The target was a Zn-ribbon domain-containing OB-fold protein from Rhodospirillales.

Target sequence: MAEELPDPDSSPYWEGINIEELRYQHCNHCNISIFYPRSICPNCGKPDPIWQTSKGKGTIYACSVIHRAPPAYKEDTPYVVALVDLAEGFRMMSRIIDCDTNSVKVGQEVDVVYRKDNTGNRIPYFTLHNS

Starting minibinder sequence: GRSERRAFFTLREQIEMLLEAMEESRKKNDEENKELLQEMLAALAQIVLQFPFNPDFKEAVEELMKAIKNNKEEEAIEALKSLRKAVERWLEKQ

Here is the predicted structure of the unmutated complex.
Amino acid sequence: MAEELPDPDSSPYWEGINIEELRYQHCNHCNISIFYPRSICPNCGKPDPIWQTSKGKGTIYACSVIHRAPPAYKEDTPYVVALVDLAEGFRMMSRIIDCDTNSVKVGQEVDVVYRKDNTGNRIPYFTLHNS
Amino acid sequence: GRSERRAFFTLREQIEMLLEAMEESRKKNDEENKELLQEMLAALAQIVLQFPFNPDFKEAVEELMKAIKNNKEEEAIEALKSLRKAVERWLEKQ
């Protein structure tokens, strides 16, 4: 087995979600944002990217409306799966909620919101920005 | 640790959502959604490459990237199913 990279500690991200903060990492050496936690910057290779808190504002990079739902989703269909570009320069997959699914389009501004799932865990979702 | 497990559960959920989106797009034969799904596939592949090294993940990701590059929807779906299986295997060991 080849030399393995150290496993990143993702606890700060999940601790953030529990207090309704969307945390990410920033590399102070090459000035990129990193969404999935890393011990080493994927761009420049320098260690220990710094944890930051996003303002939770972004834009829809890509989205798809899903009309099929598992029975456990109650009345969640249709719903929107999206890739969201956060203003801080990182991208994440999530859902766009609390919206008319026919009105969701690429390029729209969104804000993060938090909802608890059936197990009590908070999940970051996004809603369309209303001026 | 527990945070790592939660990250893998989240990845599994993202794979499931994308699989559902791709199956629905295939049934509807929606050209516009197919382009959007290709971008979501590419983004997912980049996310997966940031996870810790695992031979099962590497193999599944390489198959996914190959399927995306060659515009092979059925192969991309099968690669996603393989990735889901690799994630589930990791979770069982923890």
């Amino acid at each position: 087995m080849a030399e393995e990279l150290p496993d990143p500690d993702s606890s700060p991200y999940w601790e953030g979600i529990n207090i309704e903060e969307l945390r990410y990492q920033h590399c102070n050496h090459c000035n990129i944002s990193i969404f999935y936690p890393r011990s080493i910057c994927p761009n420049c290779g320098k260690p220990d990217p710094i944890w930051q808190t996003s303002k939770g504002k972004g834009t829809i990079y890509a989205c798809s409306v899903i009309h099929r739902a598992p029975p456990a989703y109650k009345e969640d269909t249709p719903y929107v799966v999206a890739l969201v570009d956060l203003a801080e320069g990182f991208r994440m997959m999530s859902r766009i909620i609390d919206c008319d699914t026919n009105s969701v389009k690429v390029g729209q501004e969104v804000d993060v919101v938090y909802r608890k799932d059936n197990t009590g865990n908070r999940i970051p979702y996004f809603t369309l920005h209303n001026s | 640790g527990r945070s790592e497990r939660r990250a893998f559960f989240t990845l599994r959920e993202q794979i499931e959502m994308l699989l559902e989106a791709m199956e629905e797009s295939r049934k509807k034969n929606d050209e516009e959604n197919k382009e959007l799904l290709q971008e979501m596939l590419a983004a997912l592949a980049q996310i997966v490459l940031q996870f810790p090294f695992n031979p099962d993940f590497k193999e599944a990701v390489e198959e996914l990237m190959k399927a995306i590059k060659n515009n092979k929807e059925e192969e991309a779906i099968e690669a996603l199913k393989s990735l889901r299986k690799a994630v589930e295997r990791w979770l069982e060991k923890q």

Every structure and binding outcome described here came from computation, and none was measured in an experiment.

## Variant 1: L36Y

Our calculations indicated that L36Y disfavored complex formation. It put a bulkier, aromatic side chain in the binder's second helix. Neither design settled into a reliable position on the target, so no contacts could explain the difference. The starting design remained the running best.

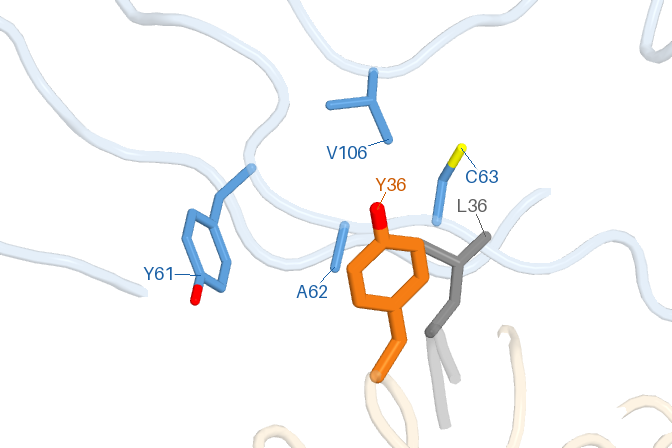
Binder mutation L36Y with target Y61, A62, C63 and V106, showing the old side chain in gray, the new one in orange and target residues in blue. These views use one predicted model apiece and draw its polar contacts as dashes; the discussion ignores those that don't recur across predictions.

## Variant 2: E24L

E24L came with a loss in predicted affinity. It traded a carboxylate in the binder's first helix for a hydrophobic group. Again neither design docked convincingly, leaving the cause unclear, and the mutation was dropped.

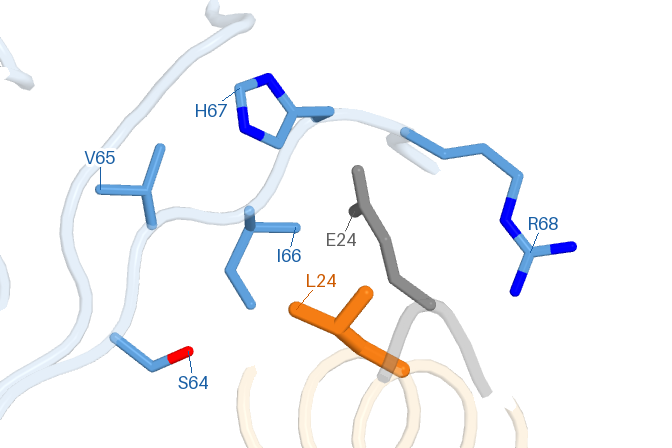
E24L with target residues S64 through R68.

## Variant 3: E20D

For E20D, the prediction was a large gain in affinity. The binder now had a well-defined pose, in which its D20, in the first helix, packed against target I66 and hydrogen-bonded to target Y79. Aspartate keeps glutamate's charge but is one methylene shorter, which may have placed the carboxylate at a better distance from the tyrosine hydroxyl. This variant became the running best.

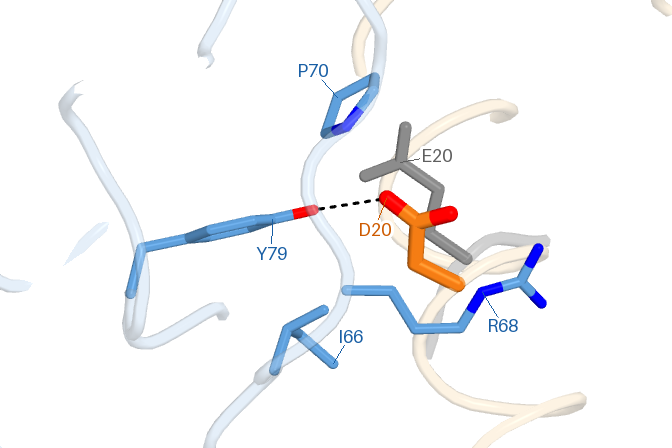
E20D with target I66, R68, P70 and Y79.

## Variant 4: R6P/M40A

When R6P/M40A was made, the binder was predicted to bind far worse. Binder R6, in the first helix, had rested against target W14 and N121 and hydrogen-bonded to N18 and the R122 backbone. Binder M40, in the second, had packed against target V81, A82 and L83. The variant had no reliable pose and was discarded. Proline disrupts helices and alanine removes most of methionine's bulk, so either could have been responsible.

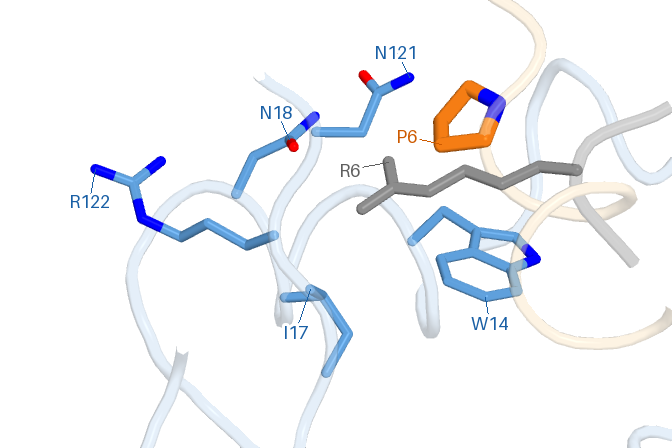
R6P with target W14, I17, N18, N121 and R122.

## Variant 5: R6K/N33K

With R6K/N33K, modelled binding weakened sharply, and the binder again lacked a dependable pose. Lysine kept the charge at binder position 6 but lacked arginine's flat guanidinium group, which can donate hydrogen bonds in several directions. The second mutation replaced binder N33, a second-helix residue that had hydrogen-bonded to target S64. The two effects could not be separated, and neither mutation was kept.

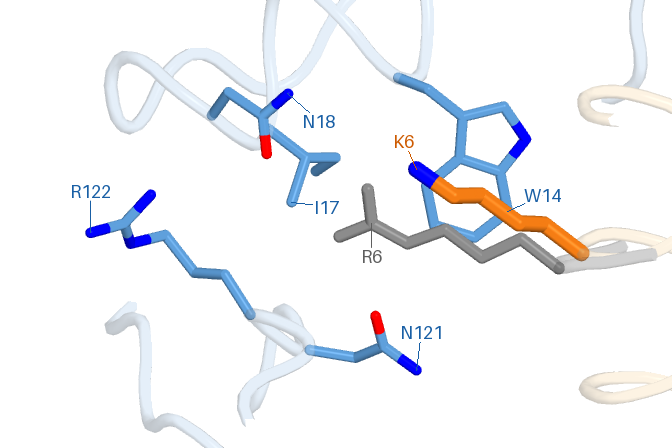
R6K with target W14, I17, N18, N121 and R122.

## Variant 6: D20N

The calculations suggested that D20N made complex formation less favorable. Asparagine kept the hydrogen bond to target Y79 but no longer packed against I66, and binder E23 lost contact with target R68. Since glutamate had the charge and asparagine the size, yet both fared worse than aspartate, this position seemed to need the two properties together. D20 stayed.

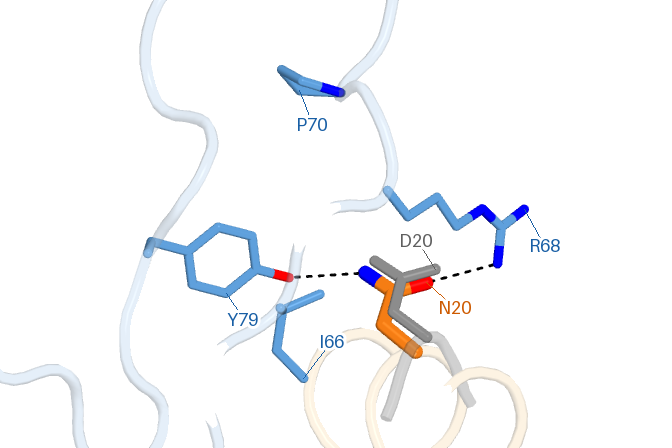
D20N with target I66, R68, P70 and Y79.

## Variant 7: F51Y

F51Y showed essentially no change in computed affinity and was not adopted. Neither aromatic residue at this binder loop position touched the target consistently, so the added hydroxyl had no evident partner there. Binder E23 again lost contact with target R68, suggesting that this loss alone cost little.

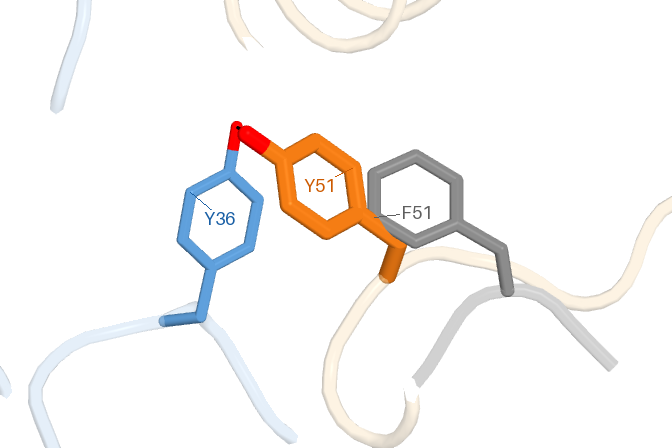
F51Y with target Y36.

## Variant 8: I47T

I47T led to a drop in predicted affinity. Binder I47, in the second helix, had packed against target Y36. Threonine still did so and added a hydrogen bond to it, while binder R6 lost its bond to the target R122 backbone. The new polar contact may not have repaid that loss and the smaller hydrophobic surface. Isoleucine was retained.

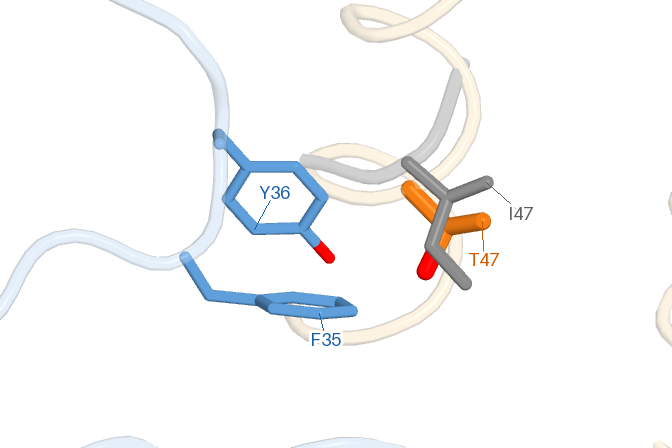
I47T with target F35 and Y36, the old binder laid onto the new pose.

## Variant 9: E24Y

Once E24Y was introduced, the binder was expected to bind worse. Binder E24 had packed against target H67 and hydrogen-bonded both to that histidine and to the backbone of H67 and R68. Tyrosine kept only the packing, and the contact between binder E23 and target R68 also disappeared. A carboxylate is well suited to accepting bonds from a loop's exposed backbone amides, which probably explained the preference. E24 stayed.

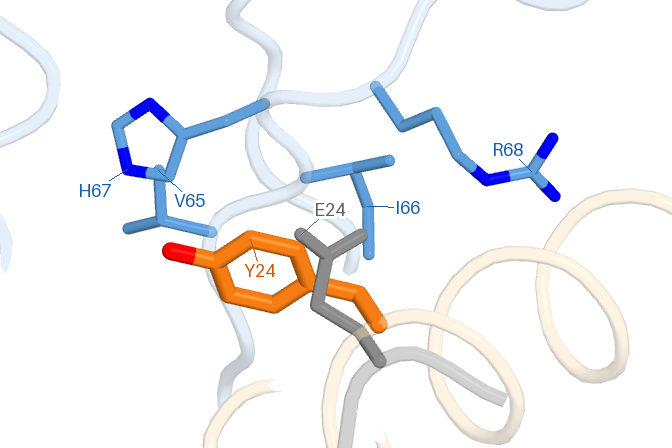
E24Y with target V65, I66, H67 and R68.

## Variant 10: P52D

With P52D, predicted binding weakened, and the mutation was set aside. Neither residue at this binder loop position made a lasting contact with the target, so the contacts did not explain the result. Proline restricts the backbone and may have helped hold the loop's shape.

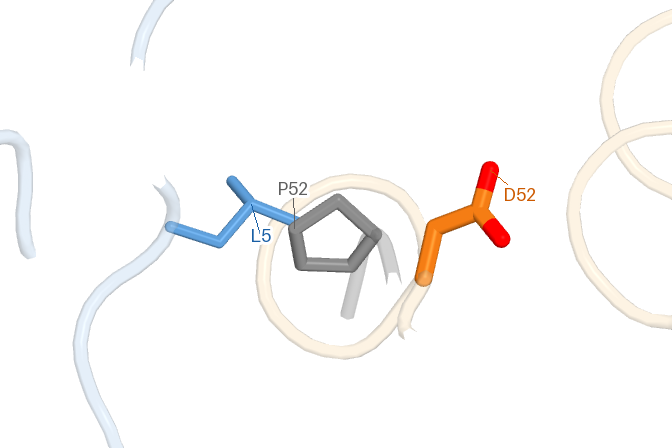
P52D with target L5, the old binder laid onto the new pose.

## Variant 11: Q14L/E24W

Our calculations indicated that Q14L/E24W strongly disfavored the complex. Binder Q14, in the first helix, had packed against target M93 and hydrogen-bonded to its backbone, while binder E24 had bonded to the target's H67–R68 loop. Leucine has no polar group and tryptophan cannot stand in for a carboxylate, so either could have caused the loss of a reliable pose. Both were discarded.

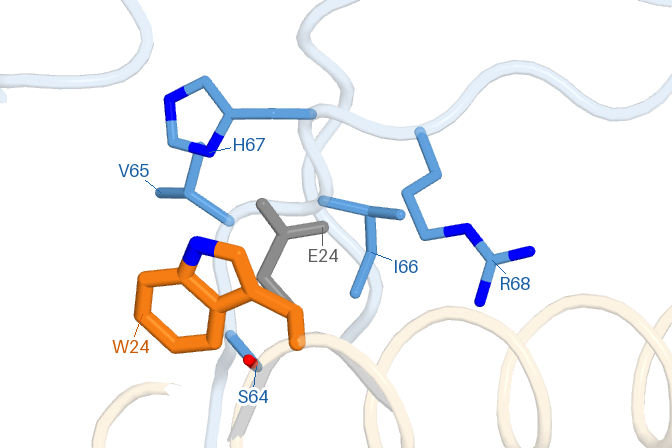
E24W with target S64 through R68, the variant laid onto the earlier design's pose.

## Variant 12: R6I

R6I brought a large loss in predicted affinity, showing that a mutation at this position alone could undo the pose. Isoleucine is short, branched and nonpolar, with no way to reproduce arginine's hydrogen bonds to target N18 and R122. Together with the proline and lysine variants, this suggested a need for both reach and a guanidinium group, although those variants carried second mutations. R6 stayed.

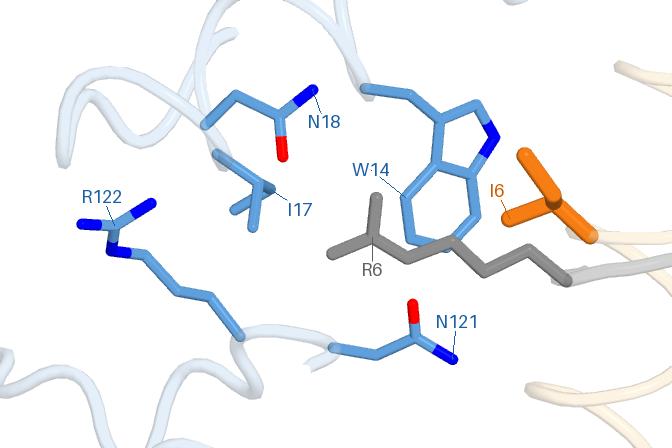
R6I with target W14, I17, N18, N121 and R122.

## Variant 13: E4R/M17W

For E4R/M17W, the prediction was a gain in affinity. Both mutations lay in the binder's first helix. E4 had placed a negative charge near target D7, whereas arginine packed against D7 and formed a salt bridge. Binder M17 had touched target Y79, V81 and R95, and tryptophan's broad ring system extended that coverage to M93, S94 and Y125. Better charge pairing and wider packing were both plausible contributors, and the pair entered the running best together.

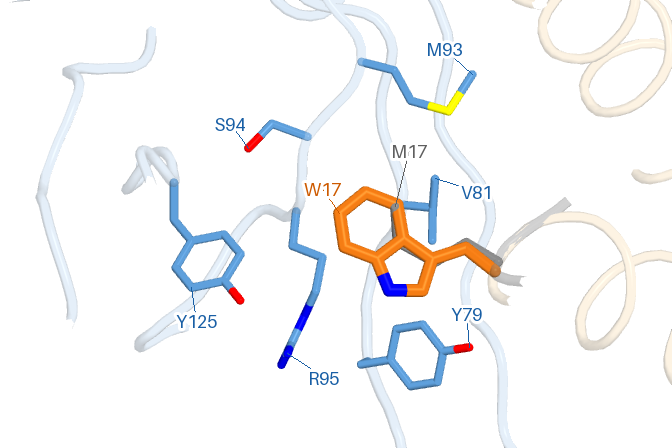
M17W with target Y79, V81, M93, S94, R95 and Y125.

## Variant 14: L36M

When L36M was made, the binder was predicted to bind better. Binder L36 had packed against target A62, and methionine also reached C63 and V106. Its flexible, unbranched chain probably followed this nonpolar surface better than leucine, or than the rigid tyrosine tried on the starting design. Elsewhere, binder S3 gained a backbone hydrogen bond to target S10, and binder R6 lost its bond to target N18. L36M joined the running best.

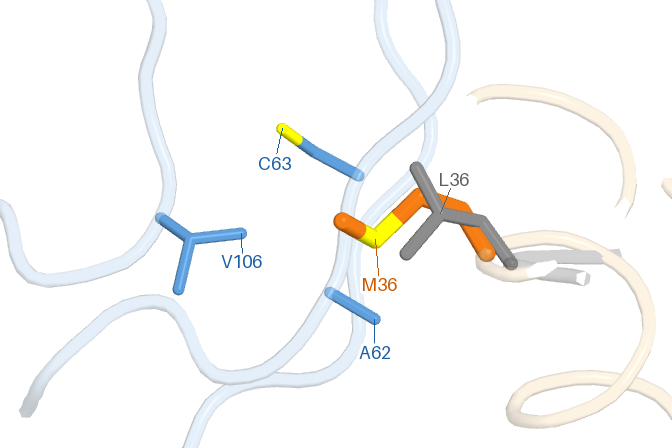
L36M with target A62, C63 and V106.

## Variant 15: F8N/E23L

With F8N/E23L, modelled binding weakened greatly, and the binder adopted a different pose. In its first helix, F8 had packed against target D7 and E23 against target R68. Now binder N8 hydrogen-bonded to target E3, and binder L23 had no consistent partner. Losing an aromatic surface or an acid near an arginine could each have mattered, but the rearrangement obscured their roles. Neither mutation was kept.

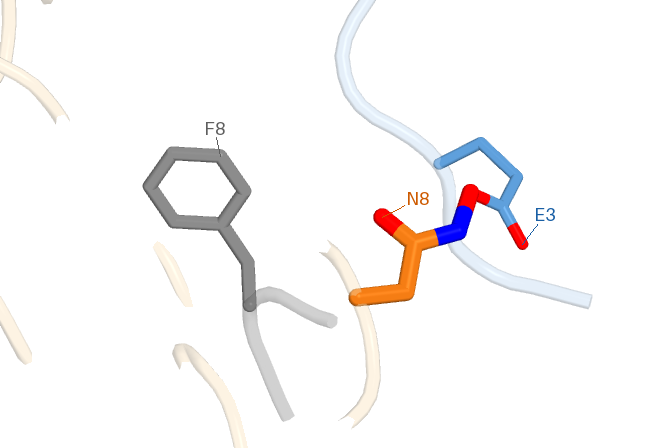
F8N with target E3, the old binder laid onto the new pose.

## Variant 16: M40V

The calculations suggested that M40V was highly unfavorable for complex formation. Binder M40 had lain across target strand residues A62, C63, S64, V81 and L83, and with valine no convincing pose remained. Valine is hydrophobic too, but like the alanine tried earlier it is much shorter, so reach probably mattered. Its branching near the backbone also suits helices poorly. M40 stayed.

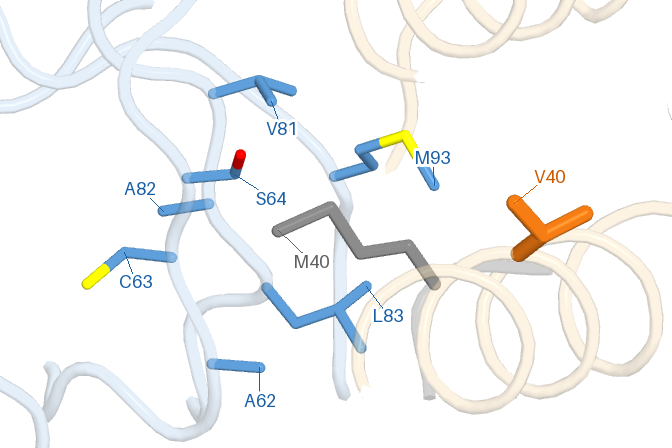
M40V with target A62, C63, S64, V81, A82, L83 and M93, the variant laid onto the earlier design's pose.

## Variant 17: E24H

E24H produced a steep fall in computed affinity and left no dependable pose. Binder E24 had packed against target I66 and H67 while hydrogen-bonding to the H67–R68 loop. Histidine can form hydrogen bonds, but like leucine, tyrosine and tryptophan it lacks a negatively charged tip on a flexible arm, which this loop appeared to prefer. Glutamate was retained.

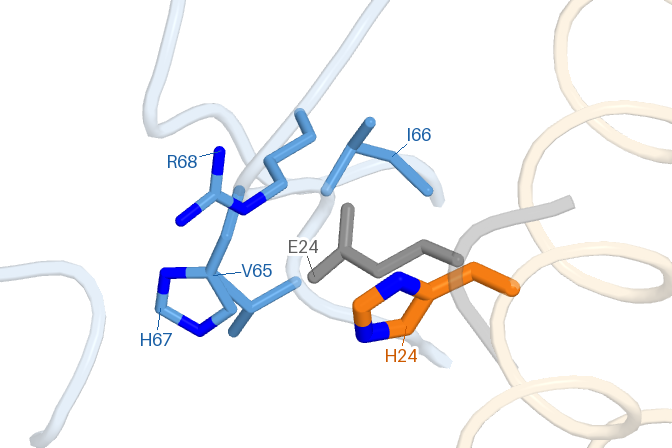
E24H with target V65, I66, H67 and R68.

## Variant 18: Q50G

Q50G gave a gain in predicted affinity. Binder Q50, in the second helix, had only grazed target Y36 and R38, and glycine just brushed P8 and R38. Binder R6 regained its hydrogen bond to target N18, while binder Q14 lost one to target Y36. Removing the side chain may have let the binder settle differently, though these contacts offered no clear explanation. Q50G entered the running best.

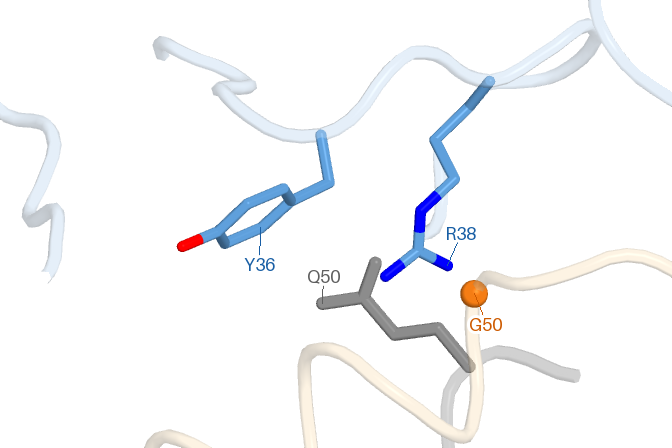
Q50G with target Y36 and R38.

## Variant 19: Q14L/L49I

After Q14L/L49I, the binder was expected to bind far worse, and it no longer docked reliably. Binder Q14 had packed against target M93, whereas binder L49, in the second helix, had no regular target contact. Q14L had now appeared in two strongly disfavored variants, making it a suspect, but it was never tested alone, and L49I might have disturbed the binder's own packing. Both were dropped.

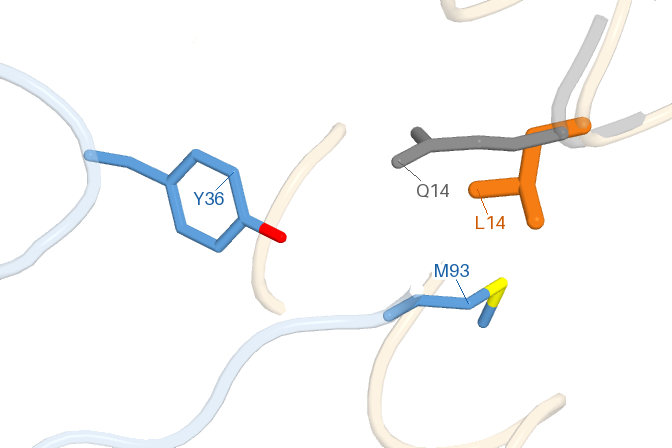
Q14L with target Y36 and M93, the variant laid onto the earlier design's pose.

## The resulting design

The best design overall was variant 18, carrying E4R/M17W/E20D/L36M/Q50G. It had a confidently modelled interface and was predicted to bind far better than the starting design.

Final sequence: GRSRRRAFFTLREQIEWLLDAMEESRKKNDEENKEMLQEMLAALAQIVLGFPFNPDFKEAVEELMKAIKNNKEEEAIEALKSLRKAVERWLEKQ

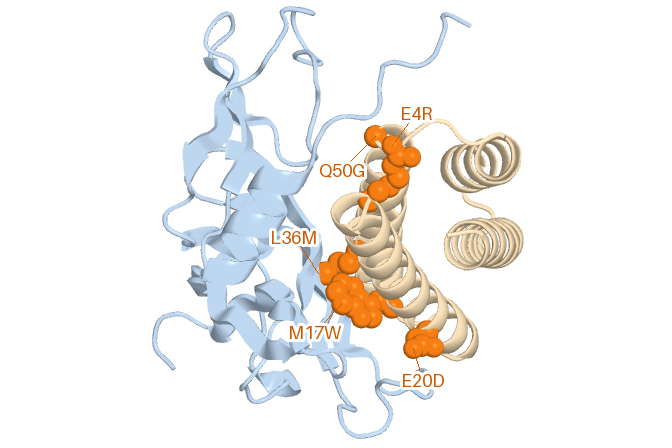
The whole final complex, with the target in pale blue, the binder in pale orange and side chains that differ from the start as orange spheres.

## What this target wanted

On the binder's first helix, the predictions favored precisely placed charges. Arginine at position 6 lay against target W14 and bonded to N18 and the R122 backbone. Aspartate at 20 bonded to target Y79 and, in the final design, formed a salt bridge with R68. Glutamate at 24 held the backbone of the target's H67–R68 loop. Arginine at 4, opposite target D7, and tryptophan at 17, over target Y79, V81 and M93 through R95, were favored as a pair.

On the second helix, the predictions favored long, flexible hydrophobic side chains against the target's strands: methionine at 36 for target A62, C63 and V106, and methionine at 40 for A62 through S64, V81 and L83. Isoleucine at 47 suited target Y36. Glycine at 50 and proline at 52 were also preferred, for less clear reasons.

The predictions argued against lengthening or neutralizing binder D20, replacing R6 or E24, shortening M40, or making I47 polar. More tentatively, they favored keeping binder F8, Q14, E23, N33 and L49, which were changed only in disfavored pairs.